# Design review: a three-helix-contact minibinder against a *Zymomonas* adenodoxin

The target is an adenodoxin from *Zymomonas*, a small iron-sulfur protein of the kind that carries electrons between enzymes.

Target sequence: MSVTVLFIDQQQKKITCQAEKGDKLLDVIHKAGLPIEGTCEGALTCATCHVVIEADNFRQLEAASDIEEDMLDLAFDVEPTSRLACQVYLPDCQHFTVLFPTRFLKRADGSRPFFGKYLS

The binder is a 92-residue helical minibinder.

Starting design: SRLRELLEAFEKVVAEFRKINEEPPTPEEMNRFRSLLRRLVHRAWLLPPSQSRRLEEMIREFRRMAREARFPELREDIEYVIRELEKVLRSQ

Modelled complex:
């Protein structure tokens, strides 16, 4: 089953690619040539594959494991629908939208909590 | 169930809030509280639309918690979560 995956980077550039239901999102990212490392290759010992999933697509995913949540606590700029791409498998959907994390710097003020580690 | 997981996450948030709402929270205490809040919001996004009334009740509890917060850091984080949960309701 074909899934159109839309990646939106920090500059709002859009990249689309075709994937299949059940594909691991990190593999799709790498096939698309996108600069997401995934250093631990899914071992859940790093957070370098941190992405933000569009809310409707997020609802279709299985809940993150406790181990994934522990690793997300170490990521910068975590959002309410953040996941680790190495743990995400494409659901039965026509469109799946992934945003690369944006950094909420200290200048975005303390009025918005950062979920995960604060810079200061 | 997804509802059960959300309610369990909420219980952890309430327990931690009561513990840290006594003295100005340390950075470590804030990090733990924010971790619990993030996990709650993740669970709220997974809640089926048929359970939206339970989410509305939880938002009211968060509003009470914000009023009881003795420190601005706690209040600001709770208010942010309320806005995120309201987004979840609107998306349903």
């Amino acid at each position: 089953m074909s899934v159109t995956v839309l990646f939106i980077d920090q500059q709002q550039k859009k990249i689309t690619c075709q994937a299949e239901k059940g594909d691991k999102l990190l593999d799709v990212i790498h096939k698309a040539g996108l600069p997401i490392e995934g250093t631990c290759e899914g071992a859940l010992t790093c957070a370098t594959c941190h992405v933000v999933i569009e809310a409707d697509n997020f609802r279709q995913l299985e809940a993150a494991s406790d181990i994934e949540e522990d690793m997300l606590d170490l990521a910068f700029d975590v959002e309410p629908t953040s996941r680790l791409a190495c743990q995400v498998y494409l659901p039965d959907c026509q469109h799946f939208t992934v945003l690369f994390p944006t950094r909420f710097l200290k200048r975005a003020d303390g009025s918005r909590p950062f979920f995960g580690k604060y810079l200061s | 169930s997804r509802l059960r997981e959300l309610l369990e996450a909420f219980e952890k948030v309430v327990a931690e809030f009561r513990k840290i709402n006594e003295e100005p929270p340390t950075p470590e205490e804030m990090n733990r509280f924010r971790s619990l809040l993030r996990r709650l919001v993740h669970r709220a996004w997974l809640l089926p639309p048929s359970q939206s009334r339970r989410l509305e009740e939880m938002i009211r509890e968060f509003r009470r918690m914000a009023r009881e917060a003795r420190f601005p850091e706690l209040r600001e984080d709770i208010e942010y979560v309320i806005r995120e949960l309201e987004k979840v309701l609107r998306s349903q």

The starting design leaned on the target mainly with helix 2. There, binder residues R38, R39 and R43 faced an acidic stretch of target helix, forming salt bridges with E69, D70 and D73, and S35 added an H-bond to D73. Further along, W45 and L46 lay against the target's A55, F58, R59 and A63, while V41 and H42 met P80 in a target loop. Helix 4 supplied a lighter second edge: Y80 against R112 and F115, E84 against P80, and S91 H-bonded to R59.

All structures and binding effects below come from computation; none has been tested at the bench. Each round was compared with the template, meaning the best design up to that point.

## 1. R43Y + E76N

This round combined two binder swaps, R43Y in helix 2 and E76N in helix 4. Predicted affinity was much lower, and the template stayed as it was. R43 had formed a salt bridge with the target's E69, whereas E76 had no steady contact. The model could not place the double variant reliably, so its new contacts cannot be read. Tyrosine carries no positive charge to offer E69, which may explain the loss, though the round does not separate the two swaps.

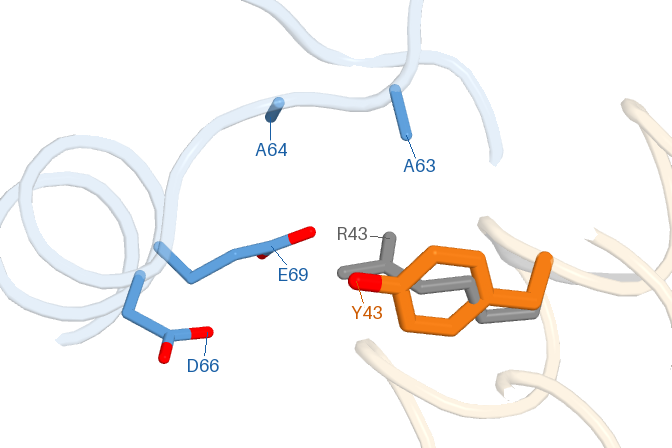
Close-up of R43Y laid onto the earlier design's pose, with the old side chain in gray, the new one in orange and target residues A63, A64, D66 and E69 in blue. Dashes in these pictures mark polar contacts in a single prediction; the text goes by what most predictions agree on, which may be fewer bonds.

## 2. L47M

The swap was L47M, in the loop after binder helix 2. Predicted affinity was essentially unchanged, so the template was kept. Leucine had only grazed the target's R59, and methionine did the same. Exchanging one hydrophobic side chain for another at the margin of the interface probably gave the model little to respond to.

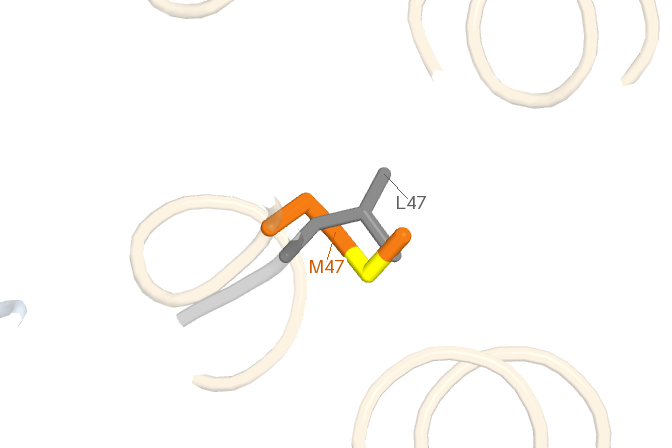
Close-up of L47M, where no target residue is close enough to be drawn.

## 3. R34E

Here R34 in binder helix 2 became glutamate, reversing its charge. The model saw no real difference in predicted affinity, and the template did not change. R34 had made no steady contact with the target; E34 formed a salt bridge with the target's K117, and W45 of the binder also came to rest on P80. Opposite charges explain the new bridge, but the contacts do not show why it brought no predicted gain.

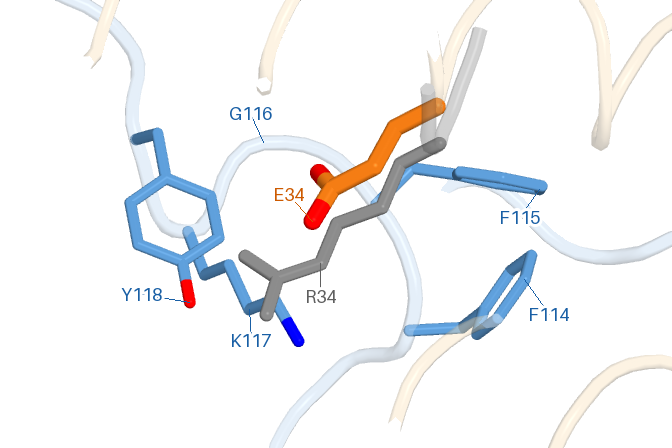
Close-up of R34E with target residues F114, F115, G116, K117 and Y118.

## 4. R43E

Position 43 in binder helix 2 came up again, this time as the single swap R43E. Predicted affinity was much lower, and the template carried on unaltered. The arginine's salt bridge with the target's E69 was the contact at stake, and the variant's complex could not be modelled with confidence. Glutamate would put a negative charge near a negative residue, so repulsion is a likely cause. With no second swap present, the drop belongs to position 43.

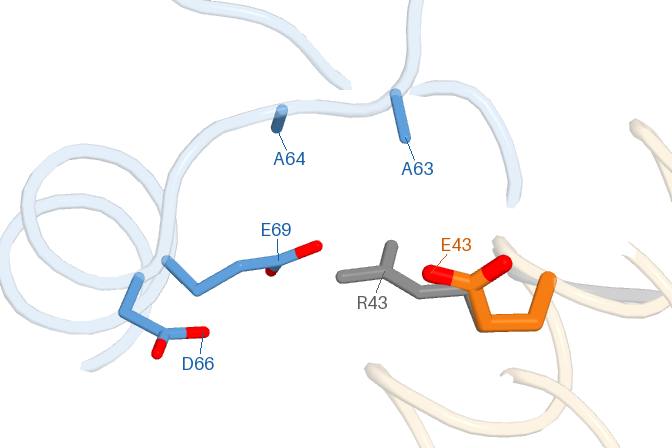
Close-up of R43E laid onto the earlier design's pose, with target residues A63, A64, D66 and E69.

## 5. R39V

R39V replaced another arginine of binder helix 2 with a small hydrophobic residue. The result was a much lower predicted affinity, leaving the template in place. R39 had lain against the target's E69 and formed salt bridges with D70 and D73. The variant gave no dependable pose to compare. Valine cannot pair with acids, and the loss of charge is the plainest explanation.

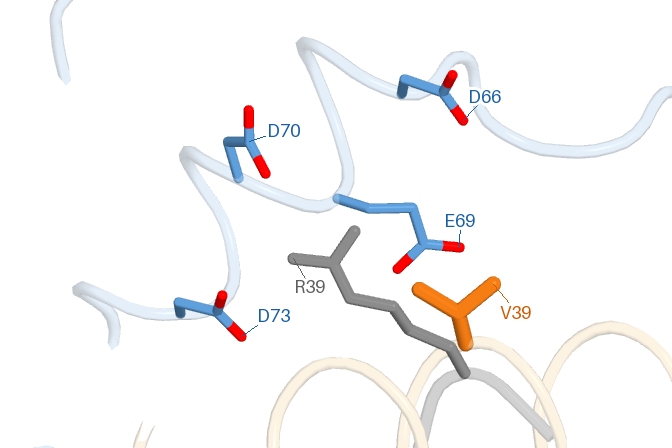
Close-up of R39V with target residues D66, E69, D70 and D73.

## 6. L37I + E84R

Two binder swaps were made together: L37I in helix 2 and E84R in helix 4. Predicted affinity fell a long way, and the template was retained. L37 had no steady target contact beforehand, while E84 rested against the target's P80. The model did not settle on a trustworthy arrangement for the variant. The contacts do not explain so large a drop, and neither swap can be blamed on its own.

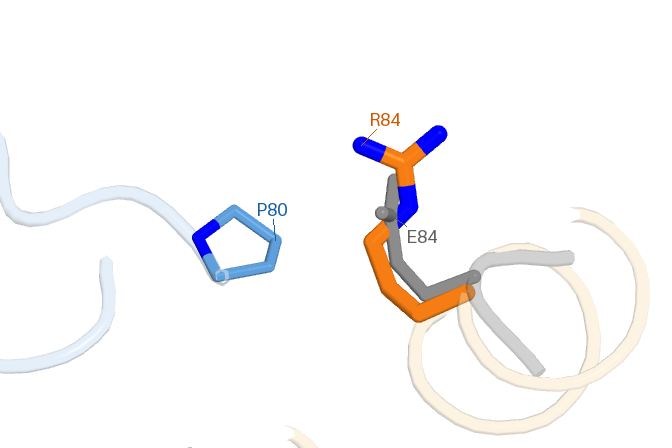
Close-up of E84R laid onto the earlier design's pose, with target residue P80.

## 7. R2K

R2K exchanged one positively charged residue for another in binder helix 1. In the prediction, affinity was about level with the template, which therefore stayed. R2 had only brushed the target's R59 and L61, and K2 made no steady contact at all. Elsewhere, the binder's R34 and L37 now touched F114, and V41 touched F115. Since the original contact was so slight, losing it probably cost little.

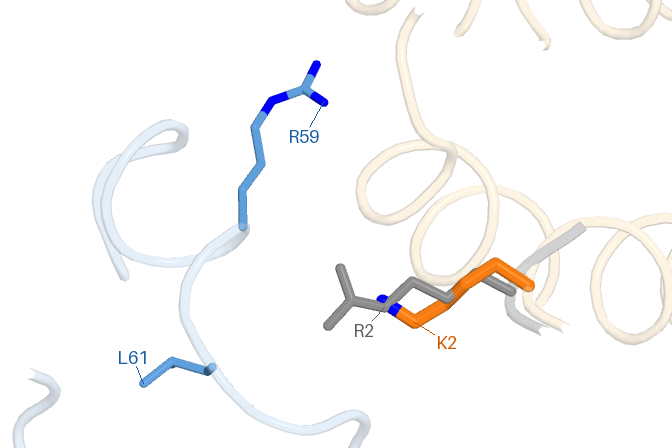
Close-up of R2K with target residues R59 and L61.

## 8. E84Q

The swap was E84Q in binder helix 4, a change of charge with almost no change of size. Predicted affinity was higher, and the variant became the new template. E84 had rested on the target's P80; Q84 touched P80 and F115 only lightly. The binder's R2 also gained an H-bond to the backbone of R59. Removing a negative charge from a binder that faces a largely acidic surface may have helped, although the weaker local contacts do not demonstrate it.

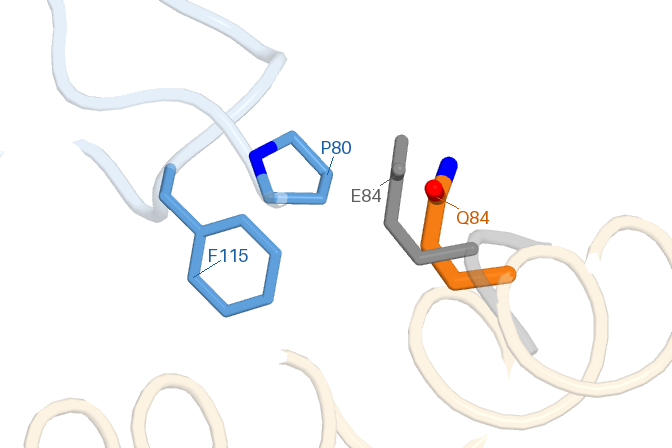
Close-up of E84Q with target residues P80 and F115.

## 9. H42S

In H42S, a histidine of binder helix 2 gave way to the much smaller serine. Predicted affinity was much higher, and this variant took over as the template. H42 had sat against the target's F58 and P80 and H-bonded to the backbone of E79 and P80. S42 kept contact with P80 and the H-bond to its backbone, but gave up F58 and the bond to E79. Meanwhile the binder's R38 came up against E79. A smaller polar residue may simply fit this close-set spot better, keeping a hydrogen bond with less bulk.

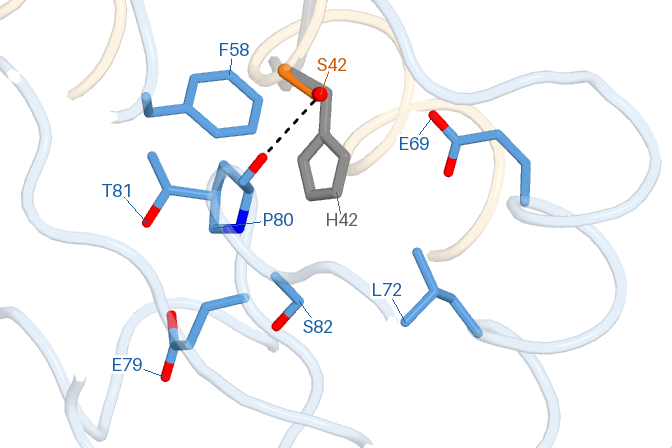
Close-up of H42S with target residues F58, E69, L72, E79, P80, T81 and S82.

## 10. R38H

Round 10 tried R38H, in the middle of binder helix 2. Predicted affinity dropped sharply, so the template remained. R38 had made salt bridges with the target's E69 and D73 and lain against V78, E79 and F115. H38 still reached E69 through an H-bond, touched V78 and F115, and H-bonded to the backbone of E79, but both salt bridges were gone. S42 also lost its packing against P80. Histidine is shorter and usually mostly neutral, so it is probably a poor stand-in for arginine between two acids.

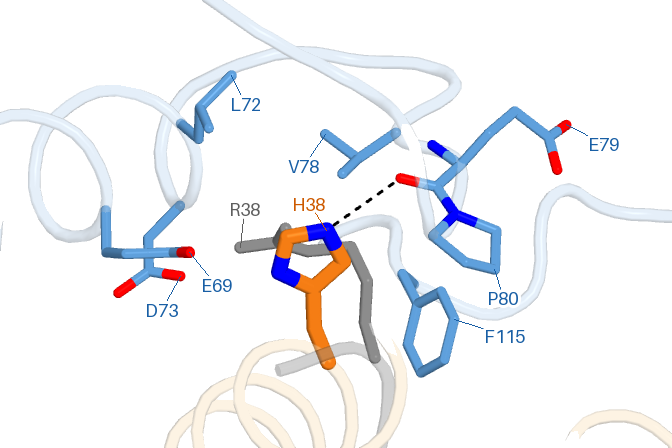
Close-up of R38H with target residues E69, L72, D73, V78, E79, P80 and F115.

## 11. R2D + V41L

This pair joined R2D in binder helix 1 to V41L in helix 2. Predicted affinity was lower, and the template was not replaced. R2 had H-bonded to the backbone of the target's L61, while D2 found no steady partner. V41 had touched P80 and F115; L41 kept only P80. The binder's R43 also lost its salt bridge with E69 and its H-bond to the backbone of A64, and S42 came away from P80. The lost charge pairing is a reasonable suspect, but the two swaps cannot be told apart.

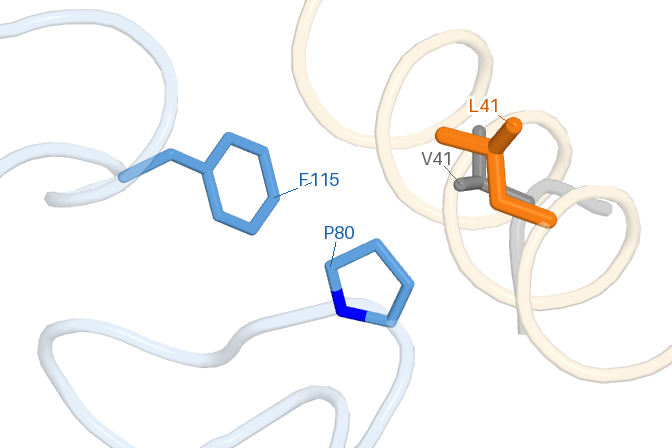
Close-up of V41L with target residues P80 and F115.

## 12. R34M + L37Q

Both swaps lay in binder helix 2: R34M and L37Q. The pair gave a higher predicted affinity and became the template. R34 had rested on the target's F114, and M34 moved to Y118 instead. L37 had touched F115, while Q37 made no steady contact. Nearby, the binder's P27 now met Y118 and S120, and M30 also reached Y118. Methionine suits an aromatic neighbor such as Y118, which may account for part of the gain; how much each swap contributed is unknown.

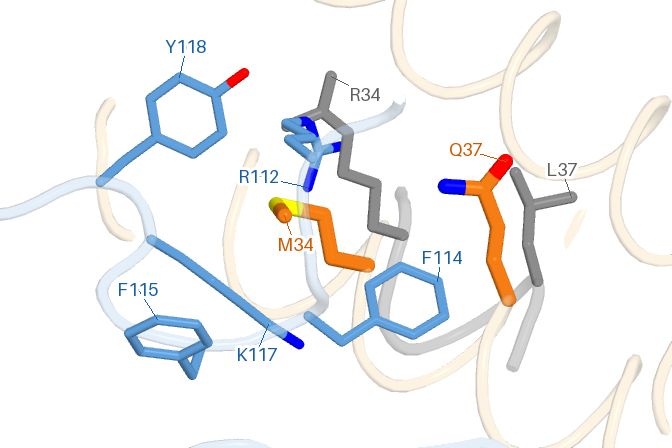
Close-up of R34M and L37Q with target residues R112, F114, F115, K117 and Y118.

## 13. E5D + S91Y

E5D in binder helix 1 was paired with S91Y in helix 4. Predicted affinity hardly moved, and the template was left alone. E5 had merely skimmed the target's A63, and D5 had no steady contact. S91 had H-bonded to R59; Y91 instead H-bonded to E54 and D56 and lay against A55 and D56. In exchange, W45 lost its packing on R59, and Y80 lost its contacts with R107. The larger, aromatic tyrosine found new partners, but the losses elsewhere may have offset them.

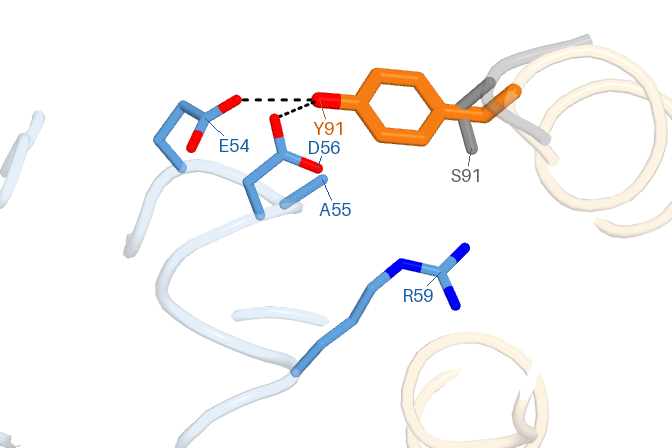
Close-up of S91Y with target residues E54, A55, D56 and R59.

## 14. R39W + S91D

Position 39 returned as R39W in binder helix 2, together with S91D in helix 4. Predicted affinity was far lower, and the template held. R39 had paired with the target's D70 and D73 and lain along E69, and S91 had H-bonded to R59. No reliable pose emerged for the variant. Tryptophan offers bulk but no positive charge for the acids, a likely part of the problem, although S91D may also have contributed.

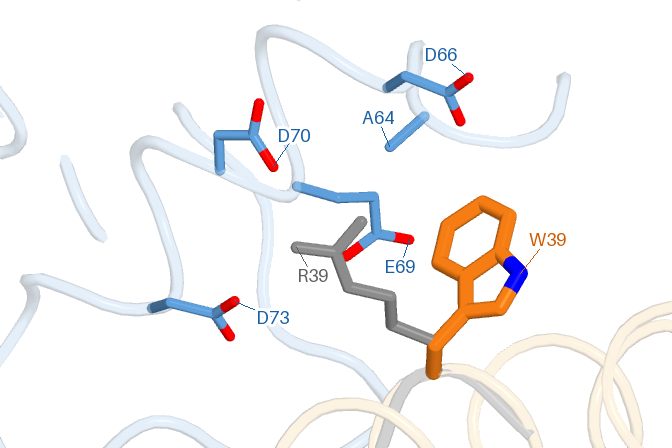
Close-up of R39W laid onto the earlier design's pose, with target residues A64, D66, E69, D70 and D73.

## 15. Y80E

Y80E put a negative charge in place of an aromatic ring in binder helix 4. Predicted affinity was much the same as before, so the template stood. Y80 had H-bonded to the target's R107 and packed against R107 and F114, yet E80 made no steady contact. Losing all of this without a predicted penalty suggests that the tyrosine's contacts contributed little.

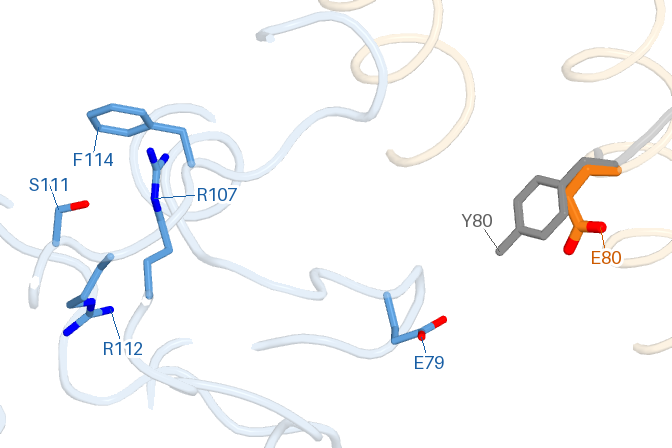
Close-up of Y80E with target residues E79, R107, S111, R112 and F114.

## 16. Y80F

The same binder position was then changed to phenylalanine, which keeps the ring but drops the hydroxyl. Once more, predicted affinity was nearly identical, and the template was unchanged. F80 still lay against the target's F114 but lost the H-bond and packing with R107. The binder's M34 also let go of Y118. The hydroxyl's H-bond appears to matter little to the prediction.

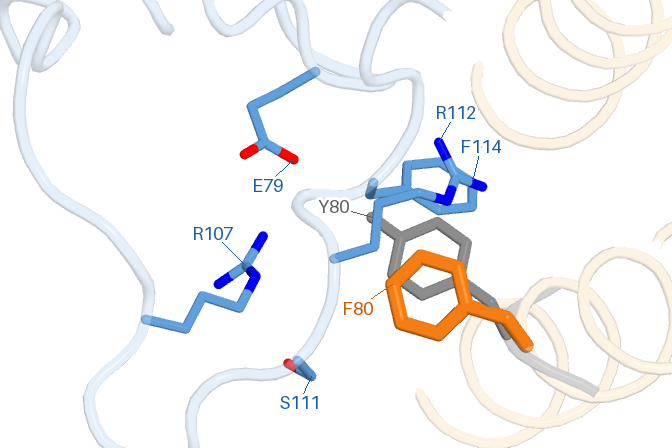
Close-up of Y80F with target residues E79, R107, S111, R112 and F114.

## 17. R39A

R39A cut the side chain in binder helix 2 back to a methyl group. Predicted affinity was much lower, and the template was kept. R39's salt bridges with the target's D70 and D73 disappeared, leaving A39 just grazing E69. S35 lost its H-bond to D73, and M34 its contact with Y118. R38 gained contact with P80 and an H-bond to the backbone of E79, but lost its H-bond to the backbone of E69. Alanine is small and uncharged, so the missing charge pairing is the likeliest cause.

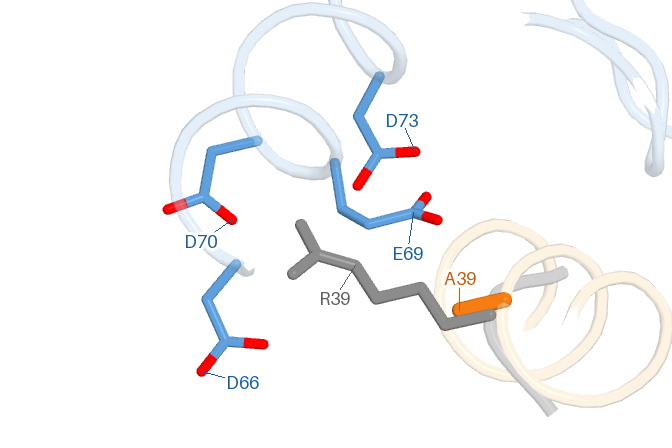
Close-up of R39A with target residues D66, E69, D70 and D73.

## The final design

The best design overall was the template from round 12, carrying E84Q, H42S, R34M and L37Q. Its predicted affinity is much higher than that of the starting design, and its interface is modelled with confidence.

Final design: SRLRELLEAFEKVVAEFRKINEEPPTPEEMNRFMSLQRRLVSRAWLLPPSQSRRLEEMIREFRRMAREARFPELREDIEYVIRQLEKVLRSQ

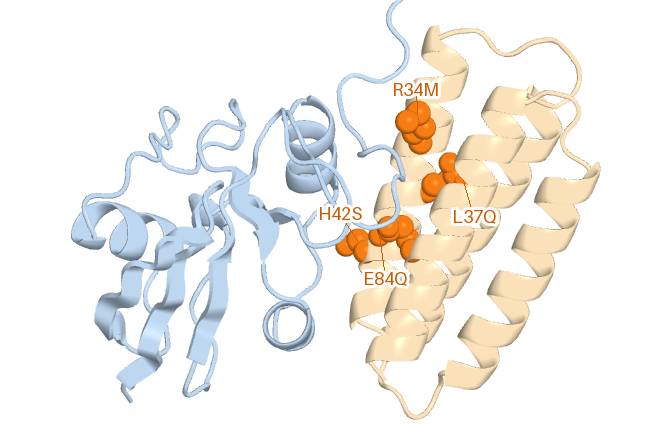
The whole final complex, with the target in pale blue, the binder in pale orange and the side chains that differ from the start as orange spheres.

## What this target wants from a binder

The predictions favor a binder helix that sets arginines against the target's acidic E69, D70 and D73. Positions 38, 39 and 43 carry that role. Single swaps at each were costly: histidine at 38, valine or alanine at 39, and glutamate at 43. The advice is to keep arginine at all three and avoid neutral or acidic replacements; lysine was not tried there.

Beside P80, the predictions favor a small polar side chain at position 42, where serine did much better than histidine. Near Y118, they favor methionine at 34 combined with glutamine at 37, though only as a pair. At 84, neutral glutamine was preferred to glutamate; arginine appeared only alongside L37I, so its own effect is unresolved.

Positions 47 and 80 look tolerant of the changes tried, as does position 2 toward lysine. The combination R2D + V41L is best avoided, with the blame unassigned. At 91, tyrosine was tolerated alongside E5D, while aspartate was seen only beside a costly change at 39. W45 and L46 fill the hydrophobic side of the interface around A55, F58 and A63, but neither was swapped, so their importance is inferred from contacts alone.